Minibinder design against a Corynebacterium SCP domain-containing protein

The site on this SCP domain-containing protein from Corynebacterium posed a problem of mixed chemistry. Its helices presented leucine, isoleucine, alanine and tryptophan, interspersed with polar groups and bordered by basic side chains. A binder had to cover the nonpolar surface without stranding charges or hydrogen-bonding groups away from water. All structures and changes in binding described here came from computation, not measurement.

Target sequence: MAFSRKFFTALAATTVISAGIPAAASAQPASSAQPNPVWPTPEVLTAGSSAASAGVASWSLEQATKLHLLAMGHHRNEEAQRIAQDWANQAARGEVEFHANVGRGHTAHDRGTGNIYRLAPHEAAQRIAWLLSPTNRTGDGKGFGVSGVDAHGNVYLAEFFLH

Starting binder, 76 residues: MSAFNREFLMSFLRPKLRRSGGSSPGSSGAFSVEEIANMSPEELQAFFERLSEALRELDAMSDEELMQLIKEVRRA

Backbone model:
């Protein structure tokens, strides 16, 4: 089974998200919905080295996404930025439903479209490598906003494009 | 932007050389998704520390400066 070659060719932004960590279970309310009664609290995991790592990861992912979208011909827009920031904050508060690493819905869908991701720090690094890879792809030039926020050892990244 | 940080970021932005033709032993080469998946926690932390240092210099640039940098890298 040529899993590495197949994974490489199938790695789009969303497949990086699914590469390897079932982060959904670790980022949700940490208590006791599962039969495993001894689970470190998010504060213990995130207040140590994990929290520092997630903060640098969220900021780095935000910058890499901005660079990628600028390279595709998009431009920053203040309204799109406010929407992306609000969406990422909602996700960090647990107000966004995720399937694996990809969130559903957005706060201003009549104003545009977007994506929101939940990533462990190593998944954020994988996405950064993809975002910074050379590309000749050209977007449609829409104004965008991007916001990365860390919570409980995860990175939440929202990108939003105005109509 | 320092020459060292510029070269680090440009290693991500330039097309990778073919492995059969590539023998450039750059200490700051681009990282692949597979290489990142195999990083230890210590390597991952070093990756983010190095990356964020370079990205802070980009954060000080205007969007026009960033777009110009991207165009220069793509021509190279």
């Amino acid at each position: 089974m040529a899993f590495s070659r197949k994974f490489f060719t199938a790695l789009a932004a969303t497949t990086v998200i699914s590469a390897g960590i079932p982060a959904a279970a670790s980022a949700q309310p940490a208590s006791s919905a599962q039969p495993n009664p001894v689970w470190p609290t998010p504060e213990v995991l995130t207040a140590g080295s994990s929290a520092a790592s997630a903060g640098v990861a969220s900021w780095s992912l935000e910058q890499a996404t901005k660079l990628h979208l600028l390279a595709m011909g998009h431009h920053r827009n203040e309204e799109a930025q406010r929407i992306a920031q609000d969406w990422a904050n909602q996700a960090a508060r647990g107000e966004v439903e995720f399937h694996a690493n990809v969130g559903r819905g957005h706060t201003a869908h009549d104003r545009g479209t977007g994506n929101i991701y939940r990533l462990a720090p190593h998944e954020a690094a994988q996405r950064i490598a993809w975002l910074l890879s050379p590309t000749n792809r050209t977007g449609d030039g829409k104004g965008f906003g991007v916001s990365g926020v860390d919570a409980h050892g995860n990175v939440y990244l929202a990108e939003f494009f105005l109509h | 932007m320092s020459a060292f940080n510029r070269e680090f970021l440009m290693s991500f932005l330039r097309p990778k050389l073919r492995r059969s033709g590539g023998s450039s032993p750059g200490s700051s080469g681009a990282f692949s998704v597979e290489e990142i998946a195999n990083m230890s926690p210590e390597e991952l932390q070093a990756f983010f520390e190095r990356l964020s240092e370079a990205l802070r210099e980009l954060d000080a640039m205007s969007d026009e400066e960033l777009m110009q940098l991207i165009k220069e890298v793509r021509r190279a």

Each candidate carried substitutions in the binder and was compared with the reference, the best design up to that point.

Candidate 1. Leu51 to Gly and Ile70 to Val gave a variant predicted to bind far worse. In the reference, Leu51 had rested on target Ile128, and Ile70 on target Leu67 and Ala71. The variant could not be placed reliably. Both substitutions removed nonpolar bulk, and glycine may also have loosened the third helix, but their effects could not be separated.

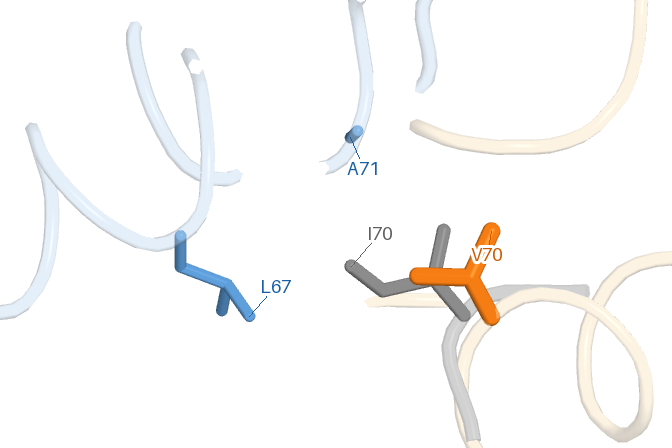
Ile70 to Val, overlaid on the earlier pose beside target Leu67 and Ala71, with the old side chain gray, the new one orange and target residues blue. In every panel, a dashed line is a polar contact in that particular model; the description keeps to bonds found in a majority of the models.

Candidate 2. With Phe47 to Met and Arg56 to Lys, the modelled complex formed less readily. Phe47 had covered target Ala125, and Arg56 had lain against target Trp59. No dependable pose emerged. Each substitution exchanged a flat group for a more flexible one, which may have fitted less snugly, though either could have been responsible.

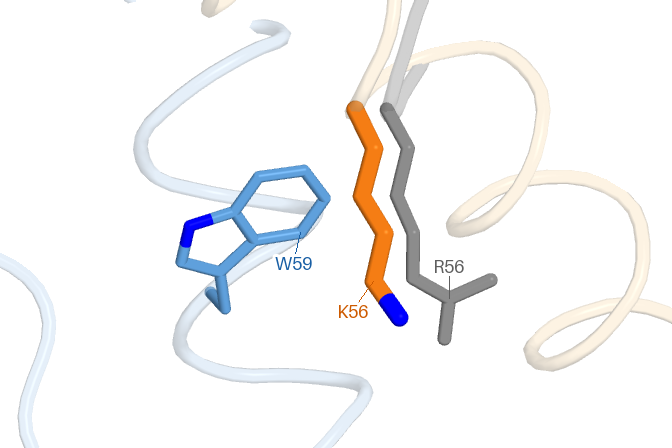
Arg56 to Lys, shown with target Trp59.

Candidate 3. With Phe12 to Asn, the binder was expected to hold the target less avidly. The ring, in the first helix, had sat against target Leu132, and the variant's placement was uncertain. A small polar amide was probably a poor partner for that leucine.

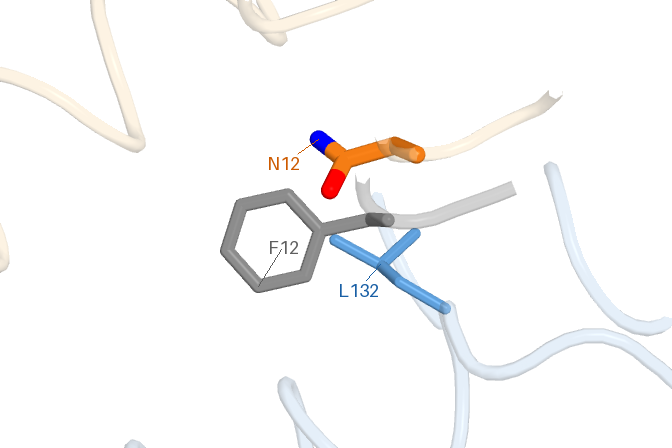
Phe12 to Asn, superimposed on the earlier pose next to target Leu132.

Candidate 4. In the modelled complex, the Lys16 to Glu variant bound about as favorably as the reference. Lys16 had only grazed target Pro134, and the glutamate made no lasting contact, although the pose moved. Charge apparently mattered little here at this stage. The starting design remained the reference.

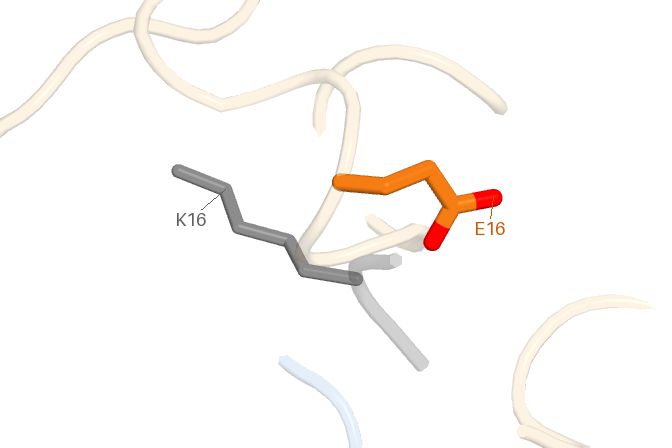
Lys16 to Glu, with no target residue near enough to be drawn.

Candidate 5. Ile36 to Val and Phe48 to Lys produced a much weaker predicted binder. Ile36 had touched target Ala125 and Gln126, while Phe48 had nestled among target Val56, Ala57, Ser60, Pro121, Ala124, Ala125 and Ile128. The variant had no trustworthy pose. Placing a charge in that largely nonpolar pocket seemed the likelier cause, though this pair alone could not establish it.

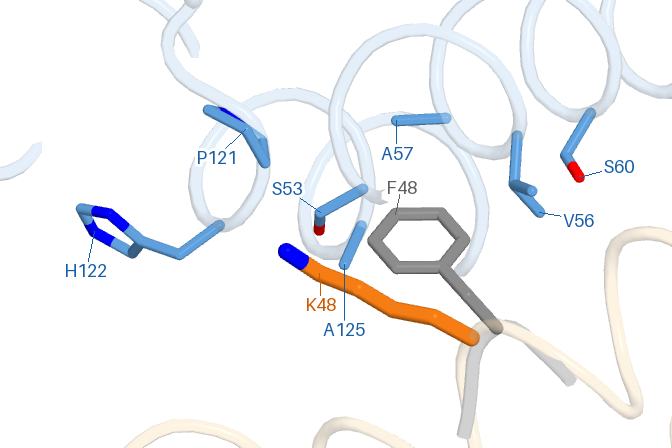
Phe48 to Lys, overlaid on the earlier pose among target Ser53, Val56, Ala57, Ser60, Pro121, His122 and Ala125.

Candidate 6. Phe47 to Pro and Arg74 to Gly rendered the binder far less potent in the prediction. Phe47 had lain on target Ala125, and Arg74 had hydrogen-bonded to the backbone of target Ala71 and Thr135. No convincing complex was obtained. Proline could have distorted the third helix, while glycine had no side chain to make those bonds.

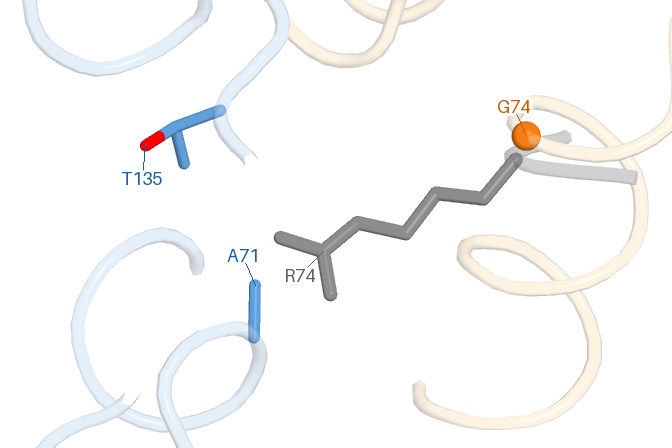
Arg74 to Gly, superimposed on the earlier pose with target Ala71 and Thr135.

Candidate 7. The Arg74 to Lys variant was predicted to bind worse. It kept the positive charge but lacked a reliable pose. Charge alone therefore seemed insufficient: arginine's longer reach and branched hydrogen-bond donors probably suited the target backbone at Ala71 and Thr135 better than a single amine.

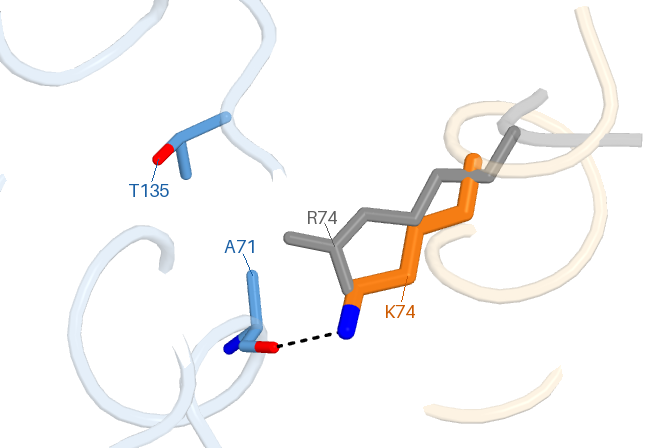
Arg74 to Lys, shown with target Ala71 and Thr135.

Candidate 8. Ile36 to Val, by itself, gave a complex predicted to form more readily. Valine kept the contacts with target Ala125 and Gln126. The pose shifted, bringing binder Val33 onto target Trp130 and binder Ala37 onto target Gln126, while Phe48 lost target Ala124 and Arg74 lost its bond to target Thr135. The smaller side chain may have let the second helix settle closer. This result also pointed to Lys48 as the liability in candidate 5. The variant became the reference.

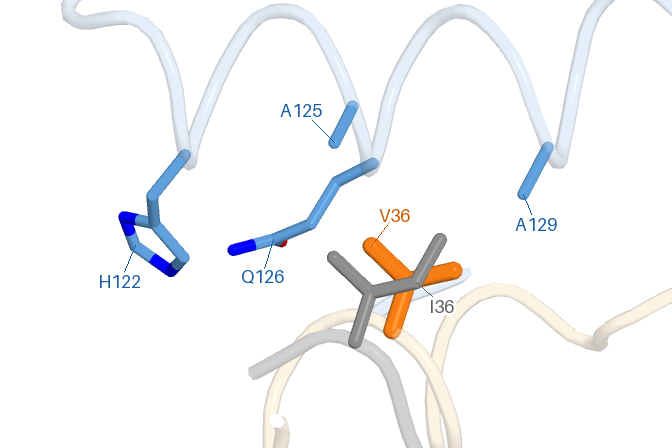
Ile36 to Val, shown with target His122, Ala125, Gln126 and Ala129.

Candidate 9. With Phe12 to Leu and Arg56 to Lys, the binder was expected to bind less avidly. In a shifted pose, Leu12 only brushed target Leu132, whereas Lys56 still lay against target Trp59. Together with the asparagine result, this suggested that position 12 needed a large nonpolar side chain, although Lys56 had now appeared in two weaker variants and might have contributed.

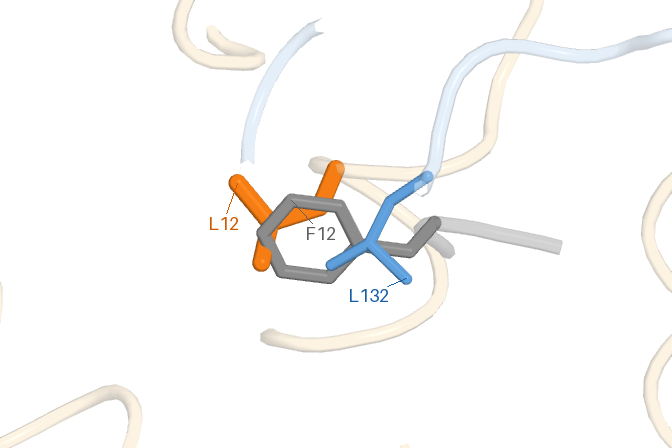
Phe12 to Leu, shown with target Leu132.

Candidate 10. In the models, the variant with Phe47 to Met and Leu51 to Ile bound far less favorably. The original residues had met target Ala125 and Ile128, respectively, and the new pose was too uncertain to interpret. The loss of the ring, or isoleucine's branching close to the helix backbone, may have spoiled the fit despite the preserved hydrophobicity.

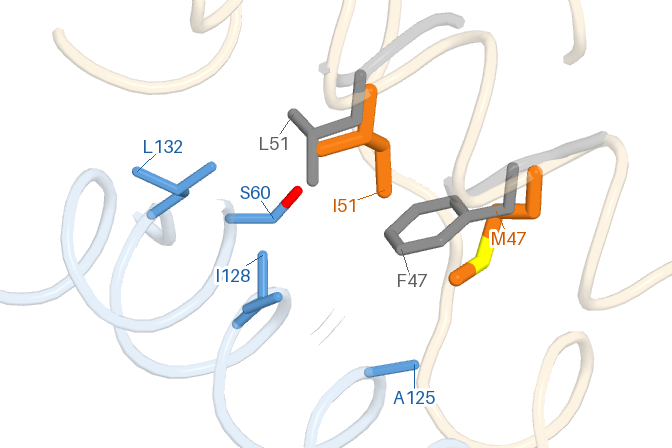
Leu51 to Ile and Phe47 to Met, overlaid on the earlier pose with target Ser60, Ala125, Ile128 and Leu132.

Candidate 11. Phe12 to Leu and Leu44 to Ser made a much weaker predicted binder than the reference. Phe12 had contacted target Leu132 and Leu44 target His122, and the variant found no well-defined position. The drop exceeded that of the earlier Leu12 variant, hinting that a small polar residue at position 44 added a cost of its own.

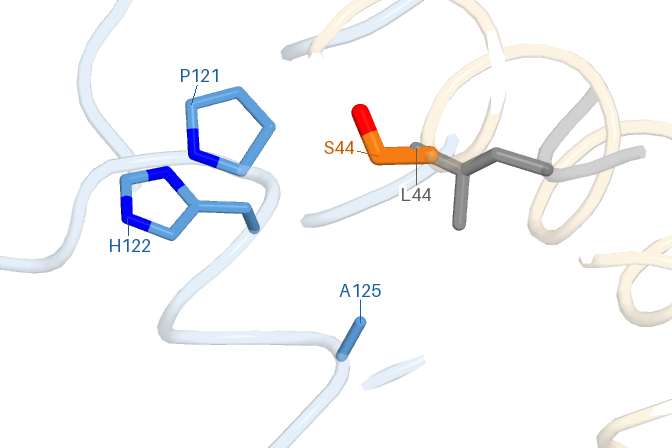
Leu44 to Ser, shown with target Pro121, His122 and Ala125.

Candidate 12. Leu44 to Val and Leu66 to Ile rendered the binder more potent in the prediction. Val44 stayed against target His122, and Ile66 kept target Leu70 but gave up target Leu67. Binder Val36 gained a backbone hydrogen bond to target His122 and Phe48 regained target Ala124, while Val33 left target Gln126. A compact but still nonpolar residue at position 44 may have allowed a closer approach, though neither substitution was tested alone. Both entered the reference.

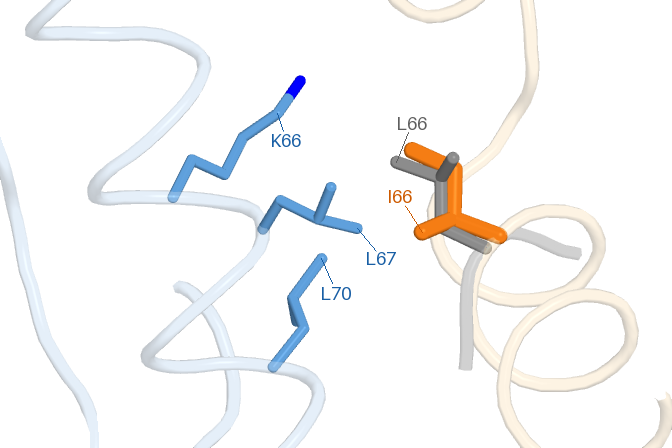
Leu66 to Ile, shown with target Lys66, Leu67 and Leu70.

Candidate 13. The variant with Phe48 to Leu and Leu58 to Val was predicted to bind about equally well. Leu48 reached only target Ala57 and Ala125, a small part of the ring's pocket, and Val58 stayed on target Leu67. Binder Leu51 picked up target Leu132, while Ile70 lost target Leu67. The pocket seemed to tolerate a smaller hydrophobic residue, perhaps through this repacking. The reference was unchanged.

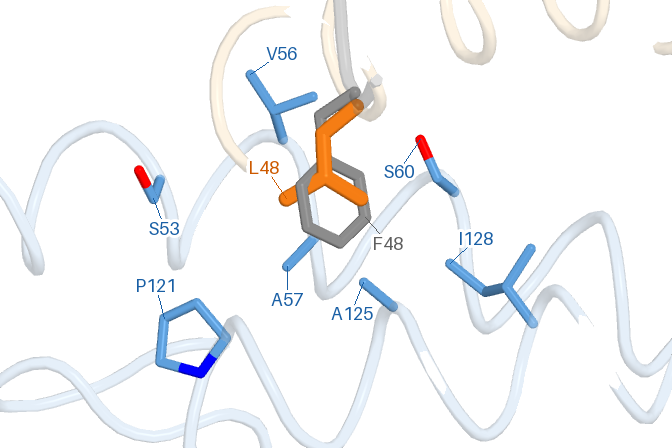
Phe48 to Leu, shown with target Ser53, Val56, Ala57, Ser60, Pro121, Ala125 and Ile128.

Candidate 14. Phe8 to Asn and Leu58 to Val gave a complex expected to form less readily. Neither residue at position 8 touched the target consistently, and Val58 retained target Leu67. As the pose moved, binder Lys16 gained hydrogen bonds to target His68 and the Leu131 backbone, but Asp59 lost its salt bridge to target Lys66 and Ile70 lost target Leu67. Contacts at the substituted positions did not explain the decline.

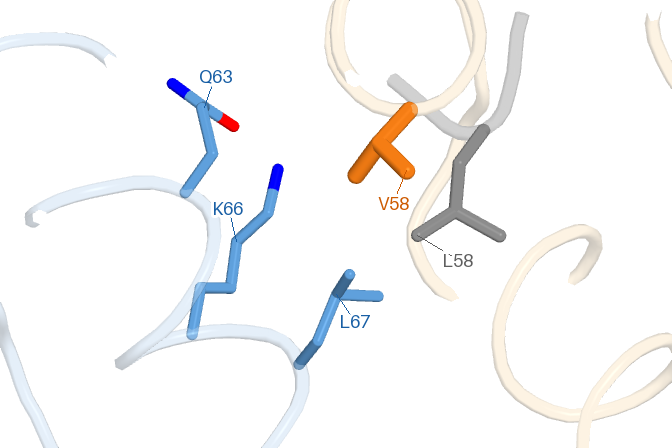
Leu58 to Val, shown with target Gln63, Lys66 and Leu67.

Candidate 15. With Lys16 to Ile and Ile70 to Val, predicted binding was far less avid. Ile16 reached target Leu132, where the lysine had made no stable contact, but Val70 lost hold of target Leu67, Leu70 and Ala71. In the altered pose, binder Val36 gained target Ala129 but lost its bond to target His122, and the salt bridge from Asp59 to target Lys66 broke. Both Val70 variants had fared very poorly, suggesting that isoleucine's extra reach mattered, although it was never isolated.

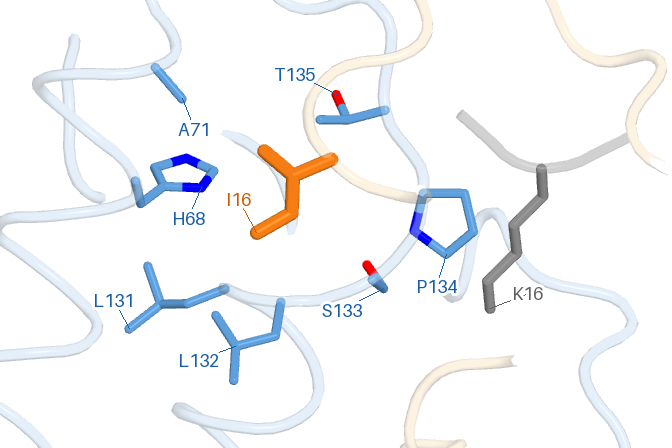
Lys16 to Ile, with the old binder overlaid on the new pose, among target His68, Ala71, Leu131, Leu132, Ser133, Pro134 and Thr135.

Candidate 16. In the modelled complex, the variant with Pro15 to Trp and Phe47 to Tyr bound more favorably. Pro15 had scarcely reached target Pro134, whereas Trp15 lay against both Ser133 and Pro134 of the target. Tyr47 kept target Ala125 and exchanged target Ile128 for Pro40. The pose shifted, placing binder Phe8 on target Pro37, Val38 and Trp39, while Ile70 lost target Leu67. Aromatic rings stack well on prolines, so the pair probably extended the interface onto the target's loops, with their individual shares unknown. Both were kept.

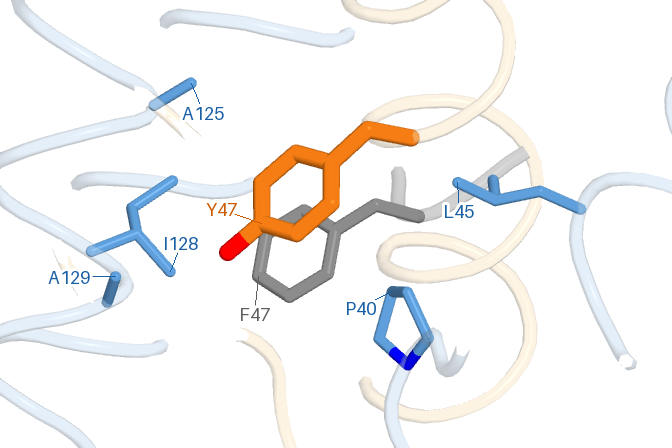
Phe47 to Tyr, with the old binder overlaid on the new pose, beside target Pro40, Leu45, Ala125, Ile128 and Ala129.

Candidate 16 was the best design overall, with a confidently modelled interface and far better predicted binding than the start. It carried Pro15 to Trp, Ile36 to Val, Leu44 to Val, Phe47 to Tyr and Leu66 to Ile.

Final sequence: MSAFNREFLMSFLRWKLRRSGGSSPGSSGAFSVEEVANMSPEEVQAYFERLSEALRELDAMSDEEIMQLIKEVRRA

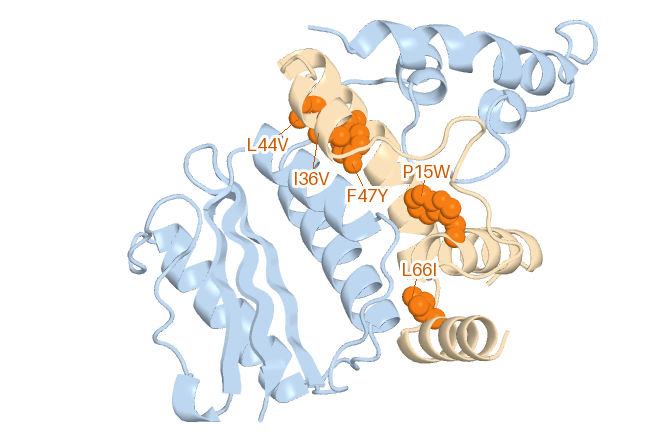
The whole final complex, with the target pale blue, the binder pale orange and side chains that differ from the start as orange spheres.

The predictions favored a nonpolar core on the binder's third helix: a ring at position 47 over target Ala125, Phe48 (or possibly leucine) in the adjoining pocket, and Leu51 against target Ile128. Binder Leu55, never varied, covered target Trp39 and Trp59. Compact valines suited positions 36 and 44, near target Gln126 and His122. On the first helix, the models favored Phe12 against target Leu132, with Phe8 and Trp15 on the proline-containing loops. On the fourth, they favored isoleucines at 66 and 70 against target Leu70, and Arg74 bonded to the backbone of target Ala71. Polar contacts in the final model also linked binder Asp63 to target Lys66 and Arg76, and binder Lys16 to target His68.

The predictions disfavored asparagine at position 12 and lysine at 74. On the less direct evidence of paired substitutions, they also argued against leucine at 12, serine at 44, methionine or proline at 47, a charge at 48, glycine or isoleucine at 51, lysine at 56 and valine at 70.